Scientist: The target is a rhodanese domain-containing protein from a Flavobacteriales bacterium: MEISAQTLKDYILKGKNFQLIDIRENYEFEAYNIGGINIPMDEVMTNLHLLDFKKPIVFCCTEGLKSKALINILNRKIENSTLYSLKGGIMNYYEEFEI

The starting antibody Fv, numbered sequentially along its heavy (H:) and light (L:) chains, is: VH: EVQLVESGGGLIQPGGSLRLSCVVSGFPVRDAIMSWIRQAPGKGLEWVSVIISDTVTDYADSVKGRFTISRDSSQNTLYLQMNSLRAEDTAVYYCARVADEQTAWGQGTLVTVSS VL: DIQMTQSPSPLSASVGDRVTITCQASQDVGDELNWYQQKPGKAPKLLIHDGSKLAAGVPSRFSGSGSGTDFTFTISSLQPEDIATYYCQQQEYFPWTFGGGTKVEIK

Structure prediction before any mutation:
């Protein structure tokens, strides 16, 4: 399931109880991010213990393609989870709110 | 220009193994979401497998445990290792880049599994 | 698994006709729906992605609409080169699933 940049911004501003996971490389996260935890894509499957599947989790990447595919894979492995991908990724979020 | 060229198909007996290759040009395979899709003769399209990264892959239930998707970034090539082949695996196998408006497919390679 | 049901199949139409193909998903797939064209002996070609967005280089006579479970693909004025089988595909959940196809013929 995808989440819009506006809805994610609202979640952050309202202090919603959710996890934000940035799956880009560490250097990309350090250059610019919108918060949350950085778990690079290749480290996600070995770091599932860092994820709380009992609450909503929003995954984001640069353009939203890899995070969308990742949640599809996780949905086959994890029952009753609520997983979102940031539509348009960090790049779209930046364009909507930082420029 | 984006091109995807599959190879490695052929005639094989049930229980045999084949490795399909997809040589990619126009983009780095390691940066792409890549997939295998197959089409049995006269039938529709069936998703087989996807690779998002070297450690994040997935498979259709019908092939899980028998097929392995992988890639070699230095040769810009996607692979599908097919083991324990069955008659129902007979199909044209396509590799594809999954990229919204830039999604592209190869021309396919035929795998025939027959005694 | 999500079932994708296409109709009609097959479809005959004349050059210049408006052609409409529908696709129903067994579950809500948002806008994660693609339309492919496949000509005999050729690989599928992406025409529409995300329900309604035209792929690069695709003529404007092709269009898509819908979201959730009900999707529509339209050729505004059928051309002879549009003889093909058209497939919908959902991309919201693995396994990614395709409709059964709609063969479009000129009559």

Colleague: All structures and changes in binding here are computed predictions, not measurements.

Scientist: What does H:D58->L do? That CDR-H2 aspartate rests against target I73 and R76 and forms a salt bridge with R76.

Colleague: It is predicted to diminish binding. Leucine keeps I73 but loses R76, as do H:Y59, H:D61 and L:F94. New contacts elsewhere, including a salt bridge from L:D50 to target K68, don't compensate. The aspartate's charge probably holds the arginine where its neighbours can reach it.

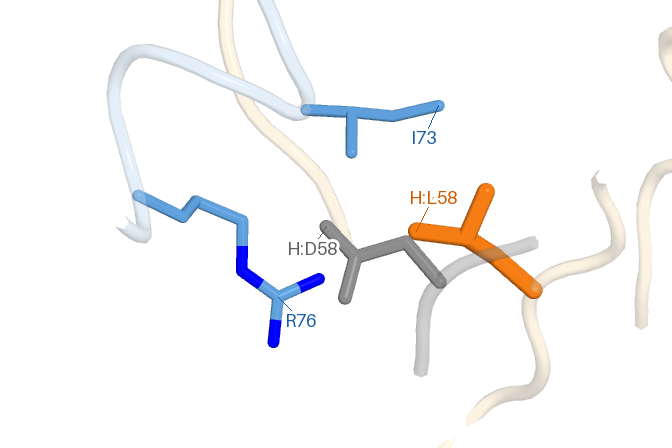
H:D58->L beside target I73 and R76, with the old side chain gray, the new one orange and target residues blue. These views use one predicted model apiece and draw its polar contacts as dashes; a bond that most other predictions lack is treated as absent in the text.

Scientist: And H:D58->I with H:Y59->W? The tyrosine's backbone hydrogen-bonds to target R76.

Colleague: The predicted effect is strongly negative, and no reliable binding arrangement emerges. Losing the salt bridge may contribute, but I can't separate that from tryptophan's bulk.

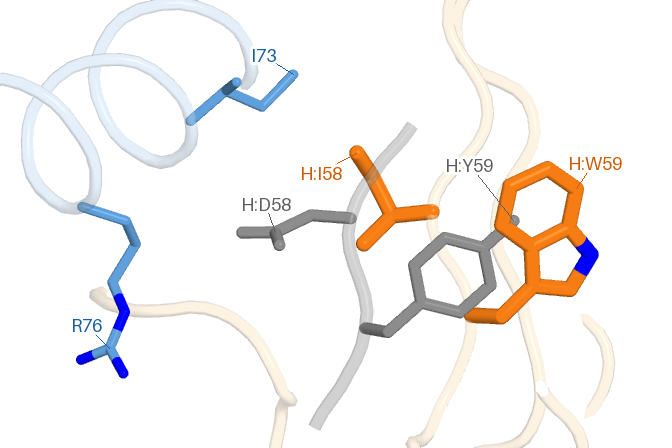
H:D58->I and H:Y59->W with target I73 and R76.

Scientist: In CDR-H1, H:I33 sits against target L65 and K66. What about H:I33->Y?

Colleague: That is predicted to destabilize the complex greatly. The antibody's placement becomes uncertain, perhaps because the ring is too large for the space isoleucine fills.

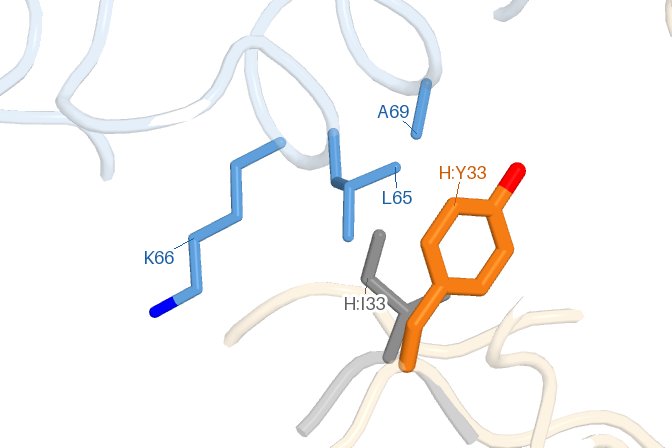
H:I33->Y with target L65, K66 and A69.

Scientist: Next is H:I52->S with H:D58->H. The CDR-H2 isoleucine contacts target M41, K66, A69 and I73.

Colleague: Together they are predicted to diminish binding sharply, leaving no trustworthy model of the complex. Serine gives up hydrophobic surface and histidine gives up the negative charge beside R76; either could be responsible.

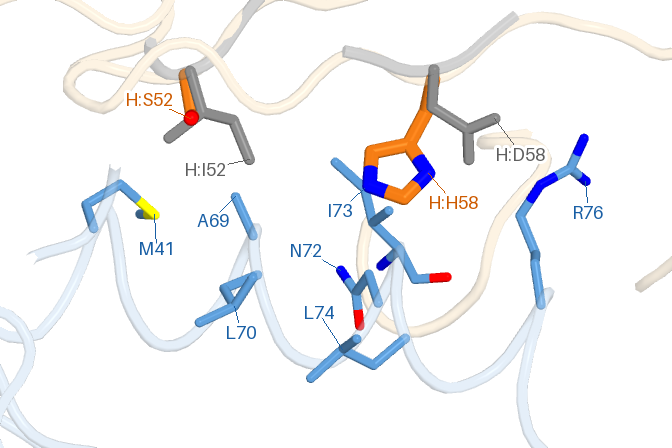
H:I52->S and H:D58->H, overlaid on the earlier design's pose, with target M41, A69, L70, N72, I73, L74 and R76.

Scientist: H:S53 hydrogen-bonds to target D42. How does H:S53->N fare?

Colleague: Its predicted effect is negative. Asparagine still bonds to D42, so the contacts don't explain it. Serine may simply fit better.

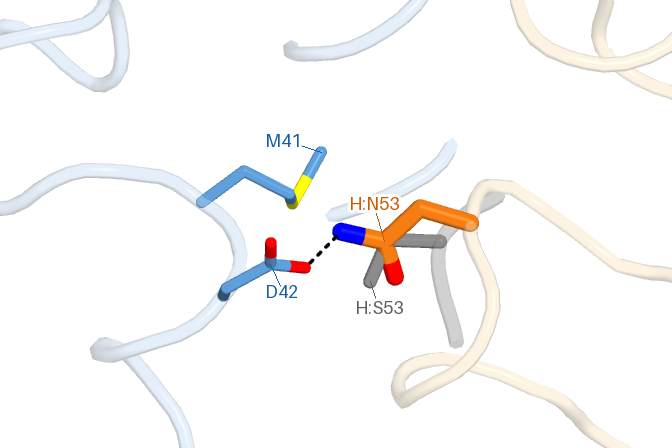
H:S53->N with target M41 and D42.

Scientist: What about H:D58->I with L:F94->Y? That CDR-L3 phenylalanine lies against target N72, I73 and R76.

Colleague: This design is predicted to destabilize the complex severely, and its docking is unreliable. The salt-bridging aspartate is gone again, so I can't single out tyrosine's hydroxyl.

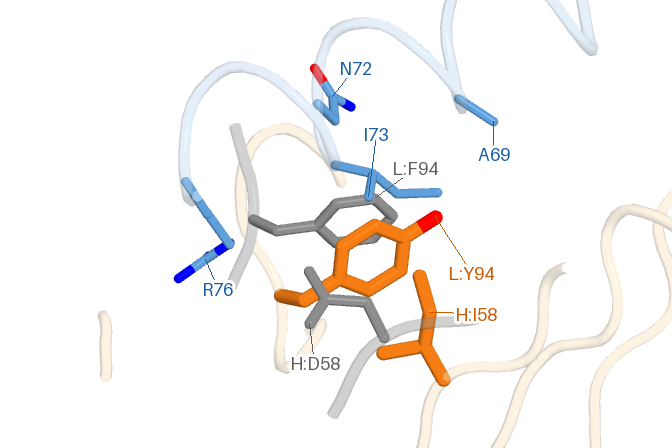
L:F94->Y and H:D58->I with target A69, N72, I73 and R76.

Scientist: Now L:D31->Y and L:P95->E. The CDR-L1 aspartate pairs with target K87 but sits near the like-charged E2, and the proline only grazes R76.

Colleague: The predicted effect is very negative, with no dependable contacts to read. Removing the K87 salt bridge could matter, as could losing a proline that may shape CDR-L3.

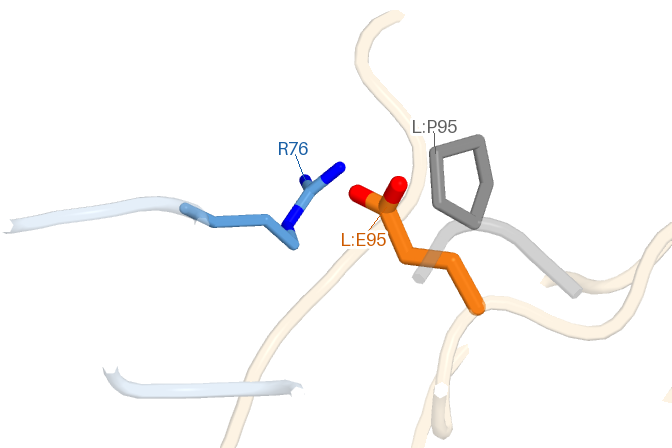
L:P95->E, overlaid on the earlier design's pose, with target R76.

Scientist: And L:D31->Y with L:E92->F? The glutamate's backbone hydrogen-bonds to target N72.

Colleague: That pair is predicted to diminish binding, though less drastically. The placement is again doubtful. Swapping acids for aromatic rings may suit this lysine-bearing surface poorly.

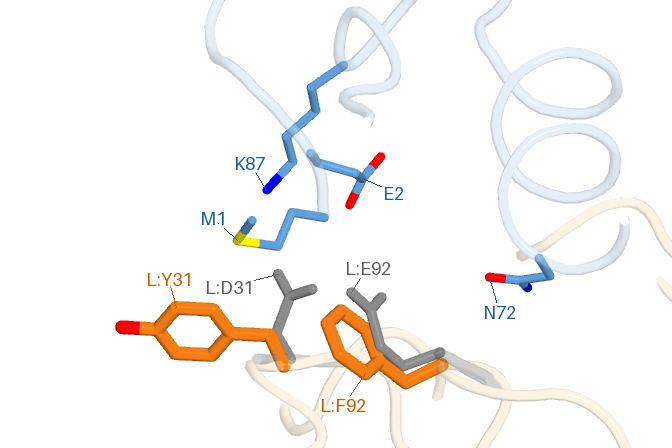
L:E92->F and L:D31->Y with target M1, E2, N72 and K87.

Scientist: What of H:Y59->H with H:D100->K? The tyrosine has its backbone bond to target R76, while the CDR-H3 aspartate just brushes L65 and K68.

Colleague: They are predicted to boost binding, making this the best design so far. Histidine keeps the backbone bond, and lysine lies against L65, plausibly through its long hydrocarbon stem. H:I52 trades K66 for L70, and H:V56 reaches I73. Neither mutation can take the credit alone.

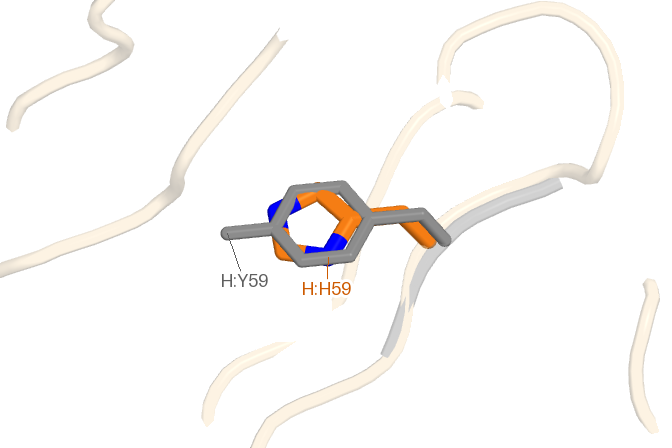
H:Y59->H, with no target residue near enough to draw.

Scientist: With those carried forward, L:E92 has a salt bridge to target K68 as well as its backbone bond to N72. What does L:E92->Q do?

Colleague: The predicted effect is neutral, so glutamate stays. Glutamine hydrogen-bonds to K68 and keeps the N72 bond, suggesting that a polar partner is enough.

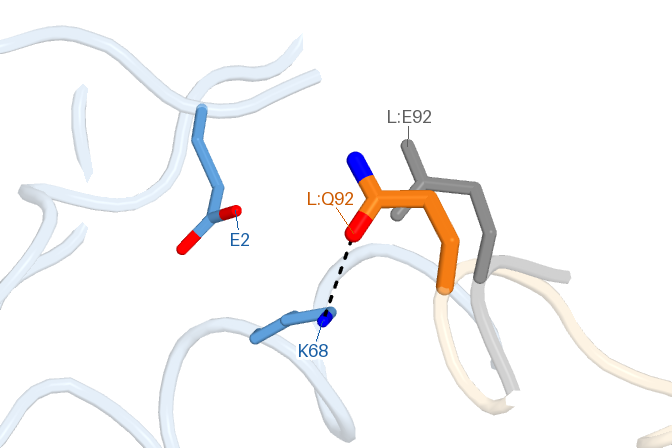
L:E92->Q with target E2 and K68.

Scientist: And H:I52->V with H:S53->I? The isoleucine now touches target M41, A69, L70 and I73, and the serine bonds to D42.

Colleague: The combination is predicted to destabilize the complex. Valine picks up K66 but loses L70 and I73, while isoleucine rests on M41 and D42 without a hydrogen bond. H:T55 also loses its bond to the D42 backbone, and H:V56 leaves I73. Shorter reach and lost polar contacts could both contribute.

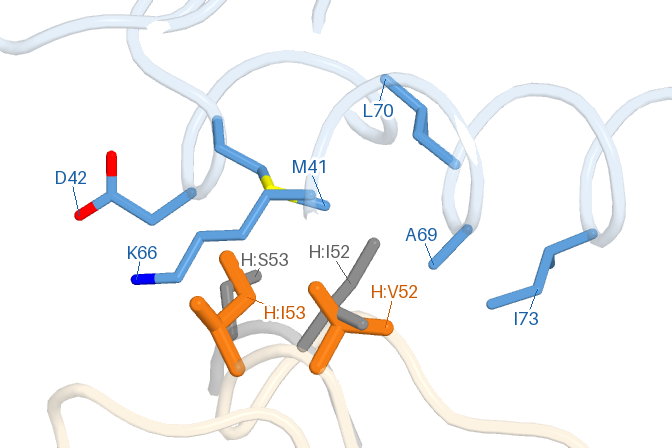
H:I52->V and H:S53->I with target M41, D42, K66, A69, L70 and I73.

Scientist: What about H:I52->L alone, against that same hydrophobic patch?

Colleague: The predicted effect is positive, and it becomes the best design so far. Leucine touches the same residues and H:V56 actually loses I73, so the contacts offer no explanation. Its different branching may fit more comfortably.

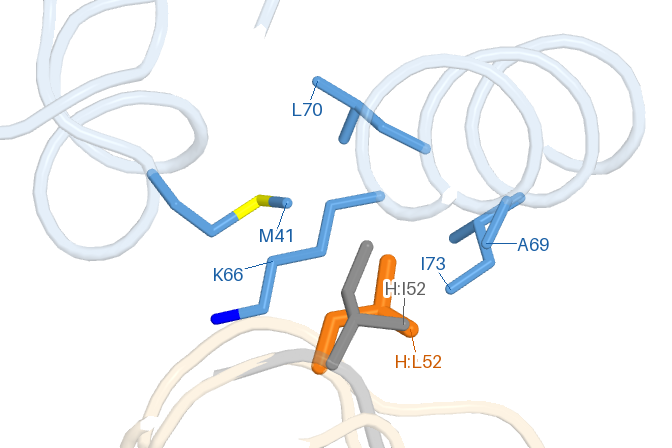
H:I52->L with target M41, K66, A69, L70 and I73.

Scientist: L:G30, in CDR-L1, has no consistent contact with the target. Does L:G30->S matter?

Colleague: Predicted binding is essentially unchanged, so glycine stays. Serine makes no lasting contact either, which probably explains it.

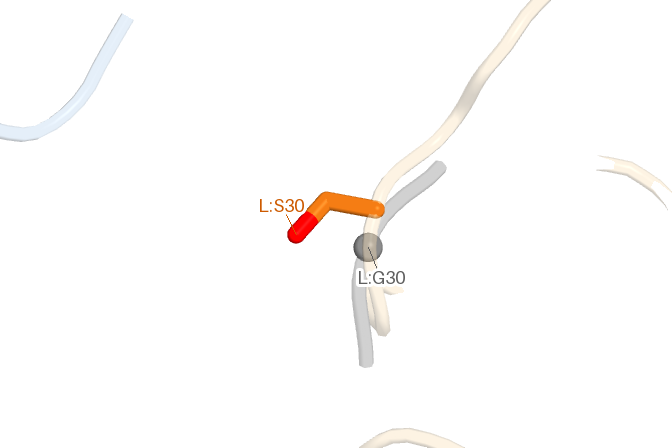
L:G30->S, with no target residue within drawing range.

Scientist: Then H:L52->K with H:A99->M? The leucine covers target M41, A69, L70 and I73, and the CDR-H3 alanine hardly meets L65.

Colleague: These are predicted to diminish binding steeply, and no convincing arrangement remains. Burying a charge in that hydrophobic patch is a likely cost, though methionine could also crowd the interface.

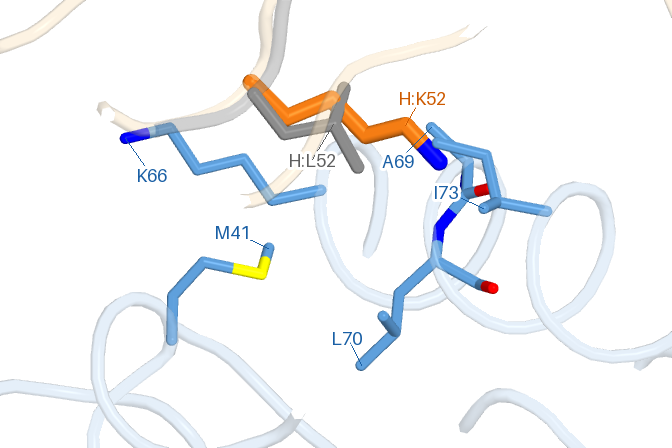
H:L52->K, overlaid on the earlier design's pose, with target M41, K66, A69, L70 and I73.

Scientist: H:V98 also just skims target L65. How about H:V98->I?

Colleague: The predicted effect is negligible, and valine is retained. Isoleucine finds no persistent contact, although the H:L52 backbone gains a hydrogen bond to K66. This position seems peripheral.

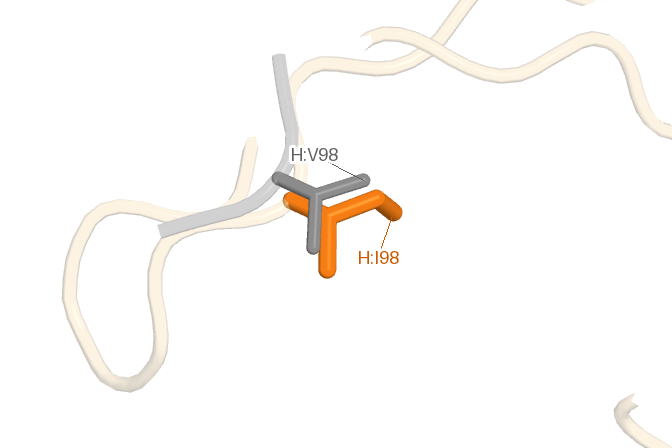
H:V98->I, with no target residue close enough to show.

Scientist: H:D54 makes a backbone hydrogen bond to target D42, with their negative charges close together. What does H:D54->G do?

Colleague: It is predicted to destabilize the complex, so aspartate stays. The backbone bond survives, the repulsion disappears and H:L52 gains a backbone bond to K66, so contacts don't account for the loss. Glycine might make the loop too flexible.

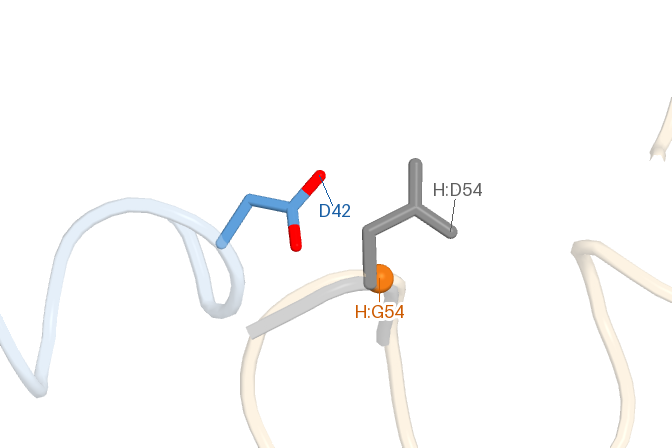
H:D54->G with target D42.

Scientist: And L:F94->L? In the best design so far, that ring contacts target A69, N72 and I73.

Colleague: It is predicted to boost binding and is kept. Leucine holds N72 and I73 and exchanges A69 for R76. A smaller aliphatic side chain may nestle better beside the arginine.

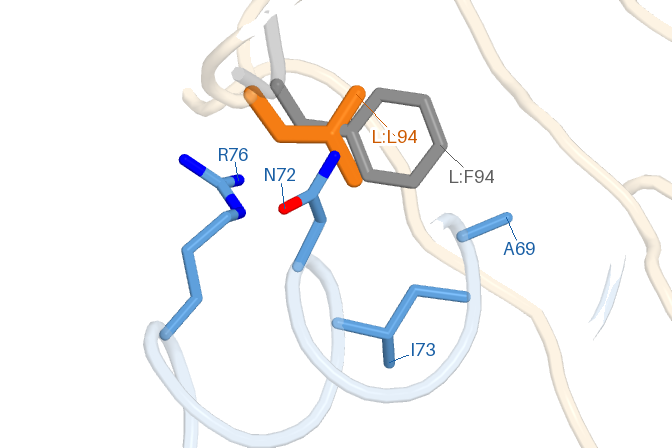
L:F94->L with target A69, N72, I73 and R76.

Scientist: Which design is best overall?

Colleague: That one, carrying H:I52->L, H:Y59->H, H:D100->K and L:F94->L. It is predicted to bind far better than the start, and its interface is modelled with confidence. Its sequence is: VH: EVQLVESGGGLIQPGGSLRLSCVVSGFPVRDAIMSWIRQAPGKGLEWVSVILSDTVTDHADSVKGRFTISRDSSQNTLYLQMNSLRAEDTAVYYCARVAKEQTAWGQGTLVTVSS VL: DIQMTQSPSPLSASVGDRVTITCQASQDVGDELNWYQQKPGKAPKLLIHDGSKLAAGVPSRFSGSGSGTDFTFTISSLQPEDIATYYCQQQEYLPWTFGGGTKVEIK

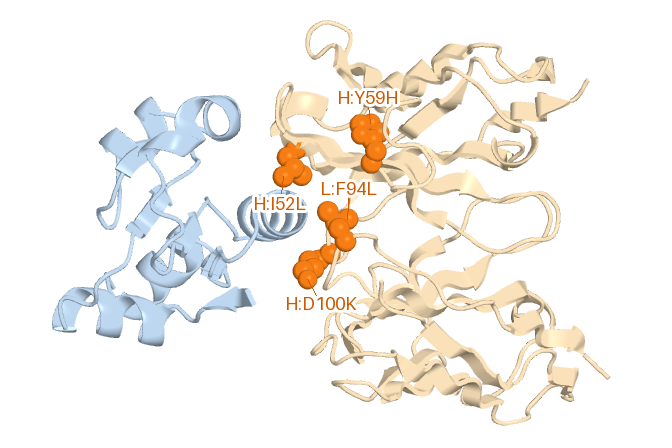
The whole final complex, with the target pale blue, the binder pale orange and side chains that differ from the start as orange spheres.

Scientist: So what does this target want from a binder?

Colleague: The predictions favor medium-sized aliphatic side chains against its helices: leucine at H:52 on target M41, A69, L70 and I73, leucine at L:94 on N72, I73 and R76, and isoleucine at H:33 on L65 and K66. Around these they favor polar partners: aspartates at H:58 and H:61 for R76, H:S53 and H:T55 for D42, and glutamate or glutamine at L:92 for K68. H:H59 and H:K100 are favored as a pair.

They disfavor removing the charge at H:58, or putting tyrosine at H:33, asparagine at H:53 or glycine at H:54. Shrinking or charging H:52 and placing aromatics at L:31 and L:92 also look best avoided, though that evidence comes only from combined mutations.